Interviewer: The target is a VapC family PIN domain ribonuclease from Anaerolineae: MAILVDSSFLYSLMDKSDSNGQLARDFVGTNREPFIVPGVTLFEVTHVLRHRIGQHAVTSFLRLILELQIPLEPILISDAAQALTIMEQYPDARLDFVDCCIMALSERLNVTQICTFDRRDFMIFRPSHCDYLELLP

The starting binder is a nanobody: EVQLVESGGGLVQTGDSLRLSCAASGSESEIIVMAWFRQAPGKQRELVARVLTSGDTLYADFAKVRFTISRDTAKQTVYLQMSSLRPEDTAVYYCAVADGNIEYWGQGTQVTVSS

Computed backbone of the complex, before any changes:
Amino acid sequence: MAILVDSSFLYSLMDKSDSNGQLARDFVGTNREPFIVPGVTLFEVTHVLRHRIGQHAVTSFLRLILELQIPLEPILISDAAQALTIMEQYPDARLDFVDCCIMALSERLNVTQICTFDRRDFMIFRPSHCDYLELLP
Amino acid sequence: EVQLVESGGGLVQTGDSLRLSCAASGSESEIIVMAWFRQAPGKQRELVARVLTSGDTLYADFAKVRFTISRDTAKQTVYLQMSSLRPEDTAVYYCAVADGNIEYWGQGTQVTVSS
């Protein structure tokens, strides 16, 4: 079973001073399941890395993704449409668009596991393809 | 700053019931979701159940039949009624709540079910 990752998990892998960094690295070191990186997270992660650490962190992150040939999953127009539907199902929750794209991807790819340190949106969401999303680590 | 006060854990026997509670205070905005997670030794932390402001509930498979989550909006308190407890339910149970964009976690309460 593949695992989708979000921006918070990817950021923590790259920032040695992040409080979740060791947990993220330990999980990667023991995990046997393939990871899938949603394409939309690259824009979020690189933006935050540049502002919090610097340009060298951005290039190091991208080099790692490319060298490890980690699968990148693009957002289809149908995923964006589903993300909008999800956002409208919980109007008071003000769900993040990137998170809802990941929720839509989980449904399309039939993935039930998400690596994230920002659990709020994912625990609000009721998936249609499984009883609940497993939030790791 | 949100403060969470958990209670109700303890040592019980197989087949017993327990009721966990968690009171949230200090929130400057609406608490959107209240949830229970658990973590057994050497295992990943897992969702038990969550309840939204609307009253909508969601349960993990192991909890669907034996556990009931509820909330008292006036007291900003979430409960987990656990029935027919088994040794595999032994874990630290954590209260989690989220307001606008921030999630908060309790210190956890130990539940131990002996055979």
């Amino acid at each position: 079973m593949a695992i989708l990752v979000d921006s918070s998990f990817l950021y923590s892998l790259m920032d040695k001073s992040d409080s979740n960094g060791q947990l993220a690295r330990d999980f990667v070191g023991t995990n046997r399941e393939p990871f899938i990186v949603p394409g939309v997270t690259l824009f979020e992660v690189t933006h935050v890395l540049r502002h919090r650490i610097g340009q060298h962190a951005v290039t190091s992150f991208l080099r790692l993704i490319l060298e490890l040939q980690i699968p990148l999953e693009p957002i289809l127009i149908s995923d964006a449409a589903q993300a909008l539907t999800i956002m409208e199902q919980y109007p008071d929750a003000r769900l993040d668009f990137v998170d809802c794209c990941i929720m839509a991807l989980s449904e399309r790819l039939n993935v039930t596991q998400i690596c994230t340190f920002d659990r709020r949106d994912f625990m609000i969401f009721r998936p249609s393809h499984c009883d609940y999303l497993e939030l790791l680590p | 700053e949100v403060q969470l006060v958990e209670s109700g854990g303890g040592l019980v026997q197989t087949g017993d019931s327990l009721r966990l509670s968690c009171a949230a205070s200090g929130s400057e905005s609406e608490i959107i979701v209240m949830a229970w997670f658990r973590q057994a030794p050497g295992k990943q932390r897992e969702l038990v159940a969550r309840v939204l402001t609307s009253g909508d509930t969601l349960y993990a498979d192991f909890a669907k039949v034996r556990f009931t989550i509820s909330r008292d909006t006036a007291k900003q308190t979430v409960y987990l009624q656990m029935s027919s407890l088994r040794p595999e339910d032994t874990a630290v149970y954590y209260c989690a709540v989220a307001d606008g964009n921030i999630e908060y976690w309790g210190q956890g309460t130990q539940v131990t079910v002996s055979s």

Where do they meet?

Designer: Mainly along target Arg119, Arg120, Met123, Ile124 and Arg126, a basic and hydrophobic stretch, and at target Asp131 and Tyr132. The nanobody uses all three CDR loops and part of its framework. Numbering is sequential along each chain, not by an antibody scheme. All structures and binding effects here are computed predictions, not measurements.

Interviewer: Binder Glu103, in CDR3, lies against target Arg119 and hydrogen-bonds to the backbone of Arg119 and Arg120. Which binds more strongly, E103R or the starting design?

Designer: The starting design, by a large predicted margin, so it remains our working design. The variant has no reliable pose. Arginine probably forfeits those hydrogen bonds while bringing positive charge up to two target arginines.

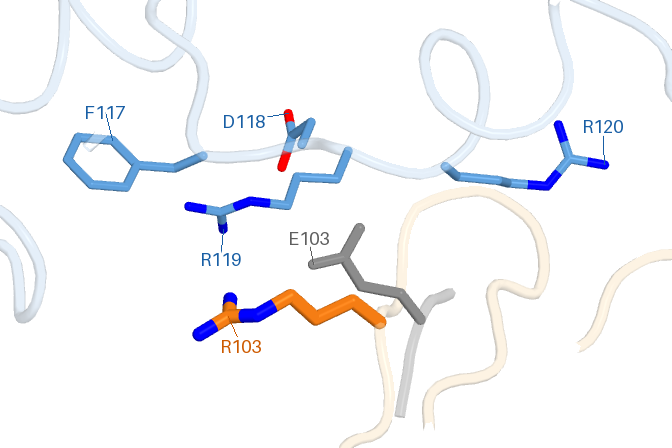
E103R laid onto the earlier pose near target Phe117 to Arg120, with the old side chain gray, the new one orange and target residues blue. Dashes in these pictures mark polar contacts in a single prediction; the text follows the consensus of the predictions, so the two can differ.

Interviewer: Next door, binder Ile102 only grazes target Arg120. Would I102V bind better or worse?

Designer: About the same, by prediction, so isoleucine stays. Valine grazes Arg120 too, and trimming such a peripheral side chain presumably costs little.

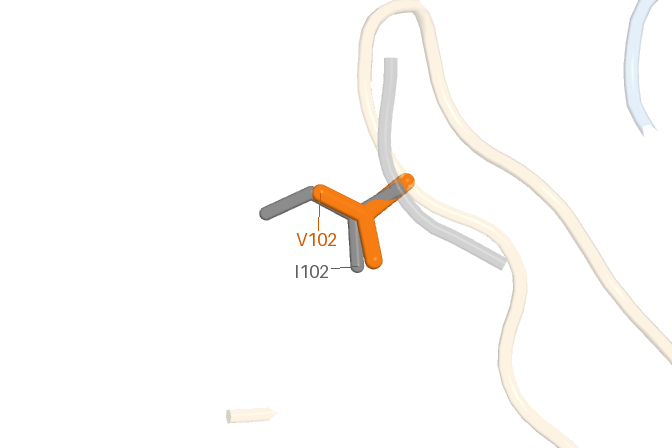
I102V, with no target residue near enough to draw.

Interviewer: In CDR2, the backbone of binder Thr57 hydrogen-bonds to target Arg126. Does T57S lose affinity?

Designer: No, predicted affinity is preserved, though the substitution isn't adopted. Serine keeps the bond, which needs no side-chain methyl. Elsewhere, binder Phe37 gains contact with target Arg119, and binder Val33 loses contact with target Met123.

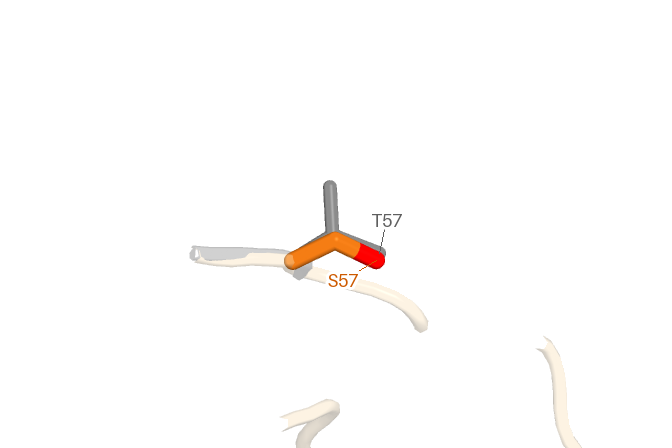
T57S, with no target residue within drawing range.

Interviewer: Binder Arg50, in CDR2, rests on target Met123 and hydrogen-bonds to the backbone of Met123 and Ile124, close to the like-charged Arg126. How does R50K rank against the working design?

Designer: The working design is predicted to bind far more strongly. The variant can't be placed with confidence. Lysine keeps the charge, so what matters is probably arginine's reach and its branched array of hydrogen-bond donors.

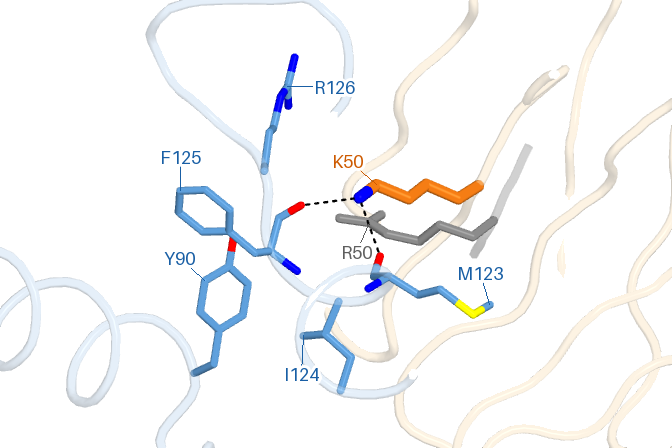
R50K with target Tyr90 and Met123 to Arg126.

Interviewer: Binder Leu52, also in CDR2, sits against target Tyr90 and Ile124. Would L52P bind better or worse?

Designer: Much worse, the prediction says, and no dependable pose emerges. Proline likely gives up that hydrophobic contact, and its constrained backbone may distort the loop.

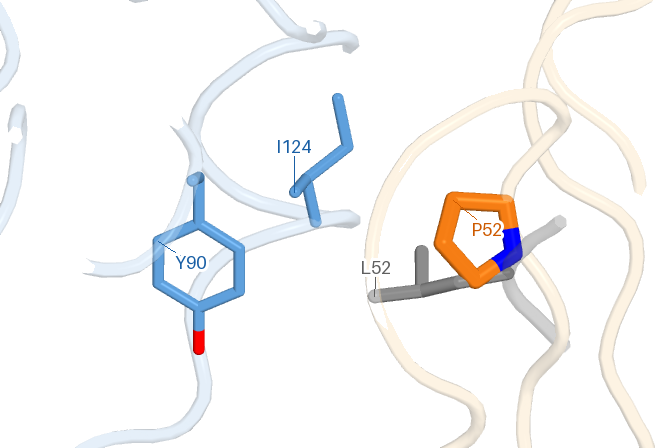
L52P with target Tyr90 and Ile124.

Interviewer: Back to binder Ile102, at the fringe of target Arg120. Does I102R lose affinity?

Designer: No, it gains predicted affinity, and I102R enters the working design. Arginine still only skims Arg120, while binder Gln44, in the framework, adds a contact with target Pro137. A polar residue may suit this peripheral spot, but the contacts don't clearly explain the gain.

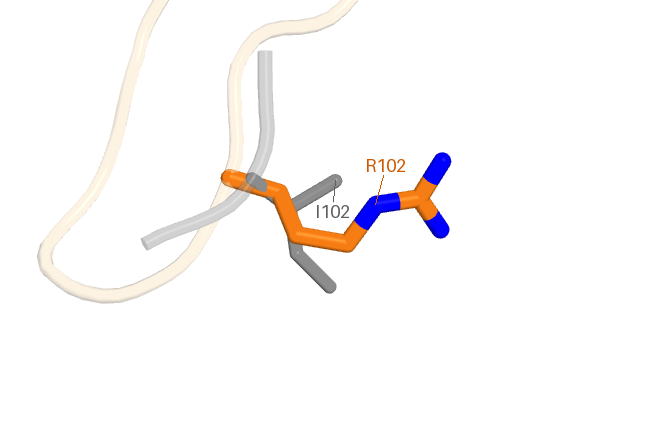
I102R, with no target residue close enough to show.

Interviewer: R50I replaces the binder arginine that bonds to the backbone of target Met123 and Ile124. Which is stronger, this variant or the new working design?

Designer: The working design, by a wide computed margin. The variant has no trustworthy pose. Isoleucine's side chain cannot hydrogen-bond, and together with the lysine result, that suggests neither hydrophobicity nor charge alone can stand in for arginine.

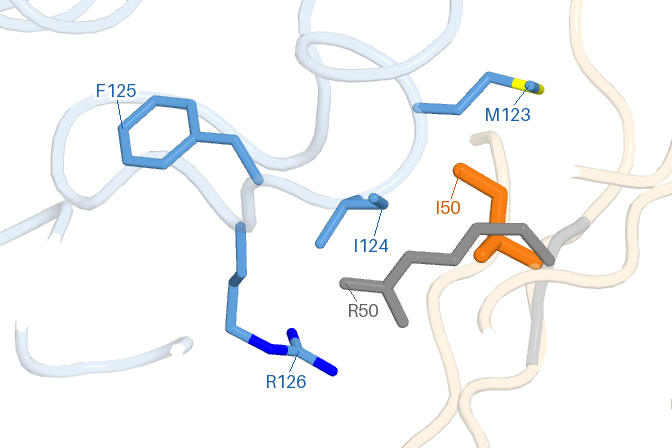
R50I laid onto the earlier pose, with target Met123 to Arg126.

Interviewer: Binder Asn101, in CDR3, lightly brushes target Arg94 and Arg120. Would N101S bind better or worse?

Designer: Neither; predicted binding is about the same, and asparagine stays. Serine brushes only Arg120, so the touch on Arg94 seems to contribute little.

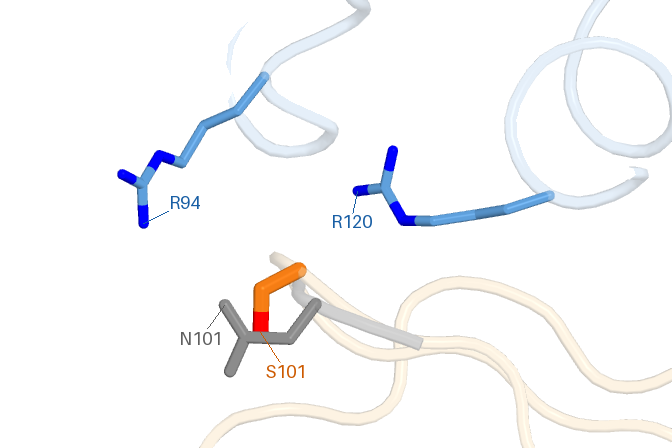
N101S with target Arg94 and Arg120.

Interviewer: Binder Asp56, in CDR2, forms a salt bridge with target Arg126. Does D56K lose affinity?

Designer: Yes, the predicted loss is large. Lysine finds no steady partner, and binder Leu58 loses a contact it has with target Tyr132 in the working design. Reversing the charge likely turns attraction to Arg126 into repulsion.

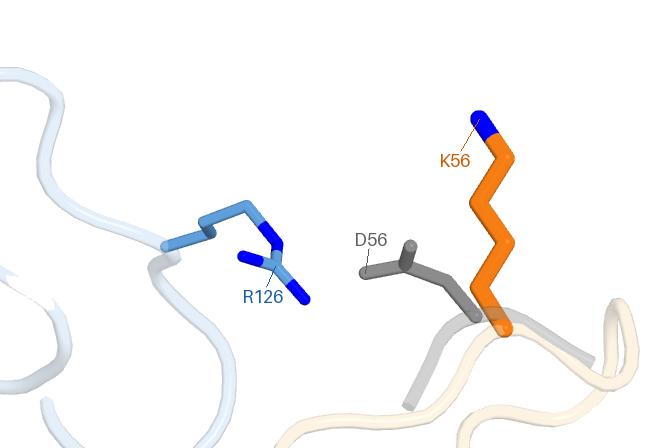
D56K with target Arg126.

Interviewer: In CDR1, binder Ile32 leans on target Ala93. How does I32L rank against the working design?

Designer: They look equivalent in the prediction, so isoleucine stays. Leucine meets Ala93 as well, suggesting that this contact accepts either branching pattern in a hydrophobic side chain of this size.

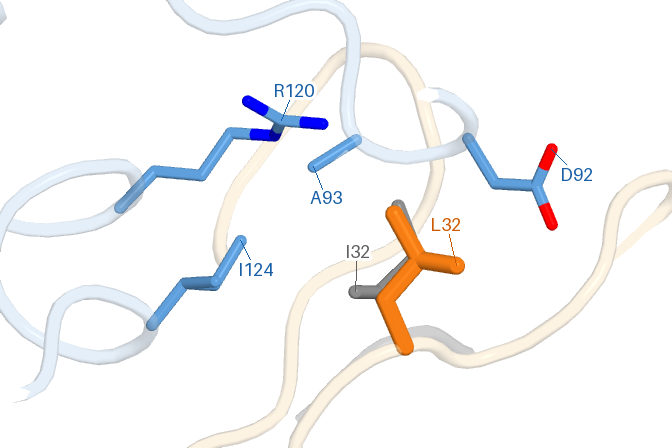
I32L with target Asp92, Ala93, Arg120 and Ile124.

Interviewer: Binder Ala98, in CDR3, lies against target Arg120. Would A98G bind better or worse?

Designer: Better, as modelled, so A98G joins I102R in the working design. Glycine scarcely reaches Arg120, so added contact isn't the explanation. Removing the methyl may ease crowding or let the loop settle more comfortably.

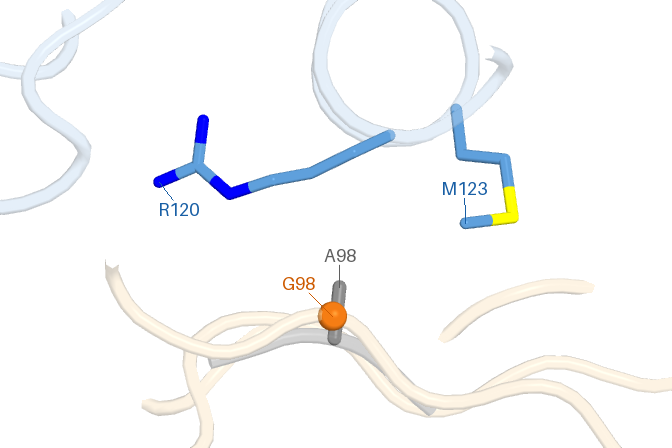
A98G with target Arg120 and Met123.

Interviewer: Binder Leu58, in CDR2, contacts both Arg126 and Tyr132 of the target. Does L58D lose affinity?

Designer: Yes, a great deal of predicted affinity. Aspartate stays against Arg126 and forms a salt bridge with it, but loses Tyr132 and sits near the negative Asp131 of the target. Binder Asp61 gains packing and a backbone hydrogen bond with Asp131, while binder Lys64 loses its packing there. The lost hydrophobic contact and the charge repulsion probably outweigh the new bonds.

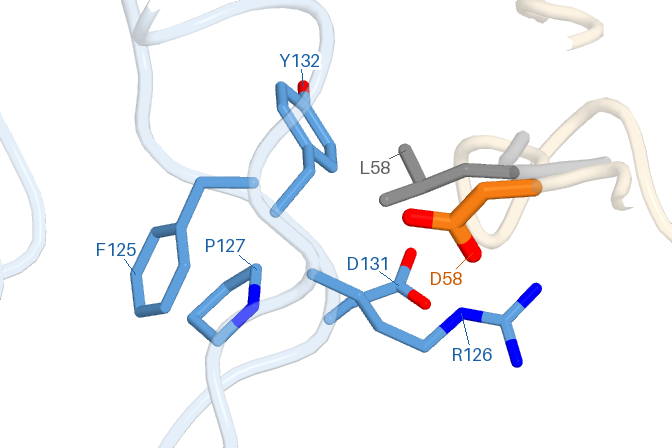
L58D with target Arg126, Pro127, Asp131 and Tyr132.

Interviewer: L58F puts an aromatic ring in place of that leucine, beside target Arg126 and Tyr132. Which binds more strongly?

Designer: The working design, by far, in the prediction. The variant has no convincing pose to inspect. Phenylalanine is hydrophobic too, so I suspect the larger, flat ring doesn't fit.

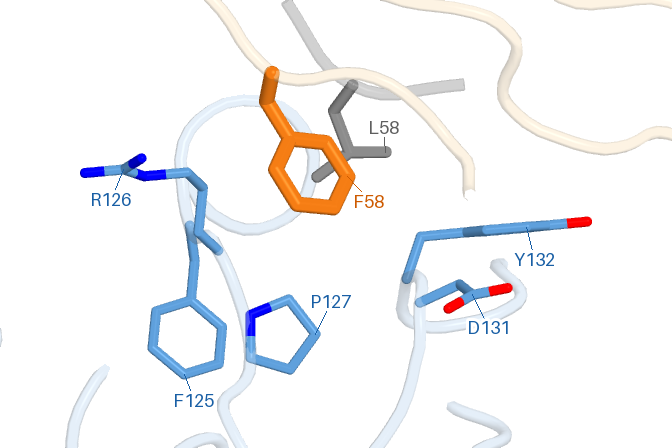
L58F with target Phe125, Arg126, Asp131 and Tyr132.

Interviewer: And L58Y, which offers a ring with a hydroxyl to the same two target residues: better or worse than the working design?

Designer: Far worse in predicted binding, again without a reliable pose. The three replacements together suggest that this position needs leucine's size and shape as well as its nonpolar surface.

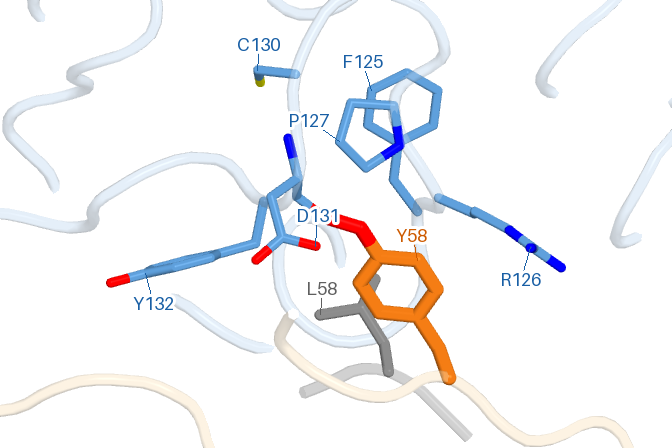
L58Y with target Arg126, Cys130, Asp131 and Tyr132.

Interviewer: Binder Asp99, in CDR3, hydrogen-bonds through its backbone to target Arg120. Does D99P lose affinity?

Designer: Yes, computed affinity falls sharply, and the binder's placement becomes uncertain. Proline restricts backbone angles and has no amide hydrogen, so it may disrupt the loop shape that supports this bond. Losing a negative charge near the target's arginines could also contribute.

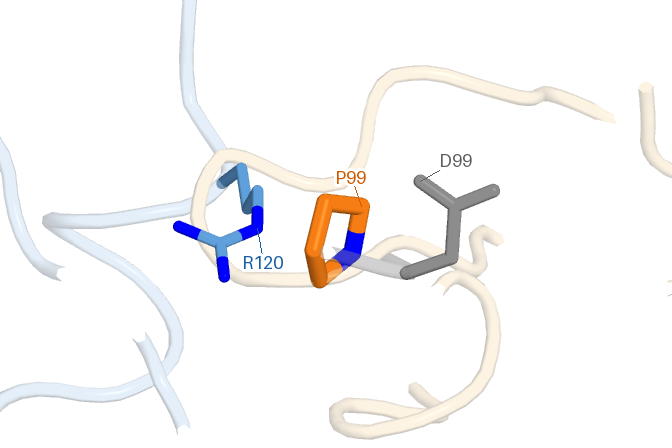
D99P laid onto the earlier pose, with target Arg120.

Interviewer: Binder Glu103 now lies against target Asp118 and Arg119, still bonded to the backbone of Arg119 and Arg120. How does E103V rank against the working design?

Designer: The working design is expected to bind much more strongly. Valine touches target Arg120 and Met123 but makes none of those hydrogen bonds. Packing is also lost between binder Ile32 and target Ile124, and between binder Lys64 and target Asp131. Since arginine fares badly here too, the carboxylate is probably an anchor.

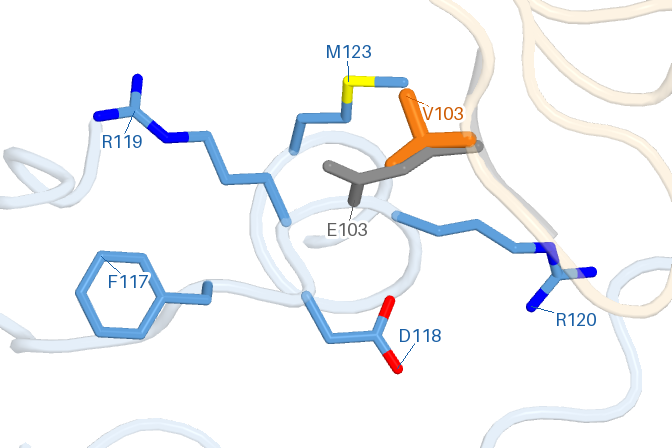
E103V with target Phe117 to Arg120 and Met123.

Interviewer: Binder Gly98 hardly reaches target Arg120. Would G98H bind better or worse?

Designer: Much worse, by prediction, with no dependable pose. Glycine ranks above alanine and far above histidine, which suggests there is little room for a side chain, or that the loop benefits from glycine's flexibility.

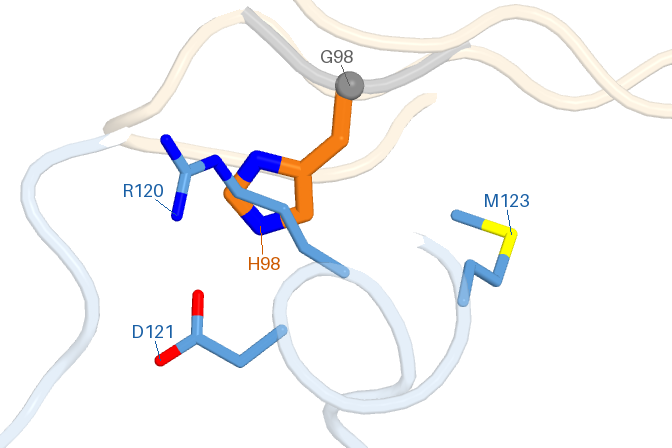
G98H laid onto the earlier pose, with target Arg120, Asp121 and Met123.

Interviewer: Which design comes out best overall?

Designer: The one carrying I102R and A98G. It is predicted to bind better than the start, with a confidently modelled interface: EVQLVESGGGLVQTGDSLRLSCAASGSESEIIVMAWFRQAPGKQRELVARVLTSGDTLYADFAKVRFTISRDTAKQTVYLQMSSLRPEDTAVYYCAVGDGNREYWGQGTQVTVSS

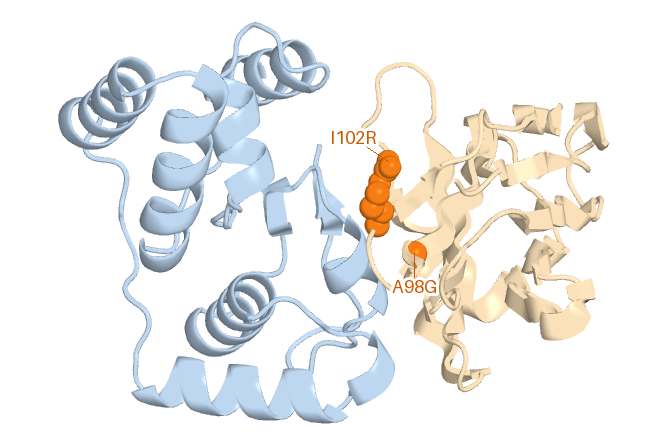
The final complex, with the target pale blue, the binder pale orange and the I102R and A98G substitutions as orange spheres.

Interviewer: So what does this target want from a binder?

Designer: The predictions favor polar anchors on the target's backbone: binder Glu103 at target Arg119 and Arg120, and binder Arg50 at target Met123 and Ile124, where even lysine falls short. They also favor the acidic binder Asp56 opposite target Arg126.

Around those anchors, they favor fitted aliphatic side chains, with binder Leu52 on target Tyr90 and Ile124, and binder Leu58 against target Arg126 and Tyr132. In the binder's CDR3, they prefer glycine at 98, an intact backbone bond from Asp99, and arginine at 102, though the reason for that arginine is unclear. Binder positions 32, 57 and 101 tolerate conservative substitutions.

They argue against reversing the charge at binder positions 56 or 103, swapping either anchor for a hydrophobic residue, proline at 52 or 99, bulk at 98, and an aromatic ring or aspartate at 58, even when that aspartate adds a salt bridge.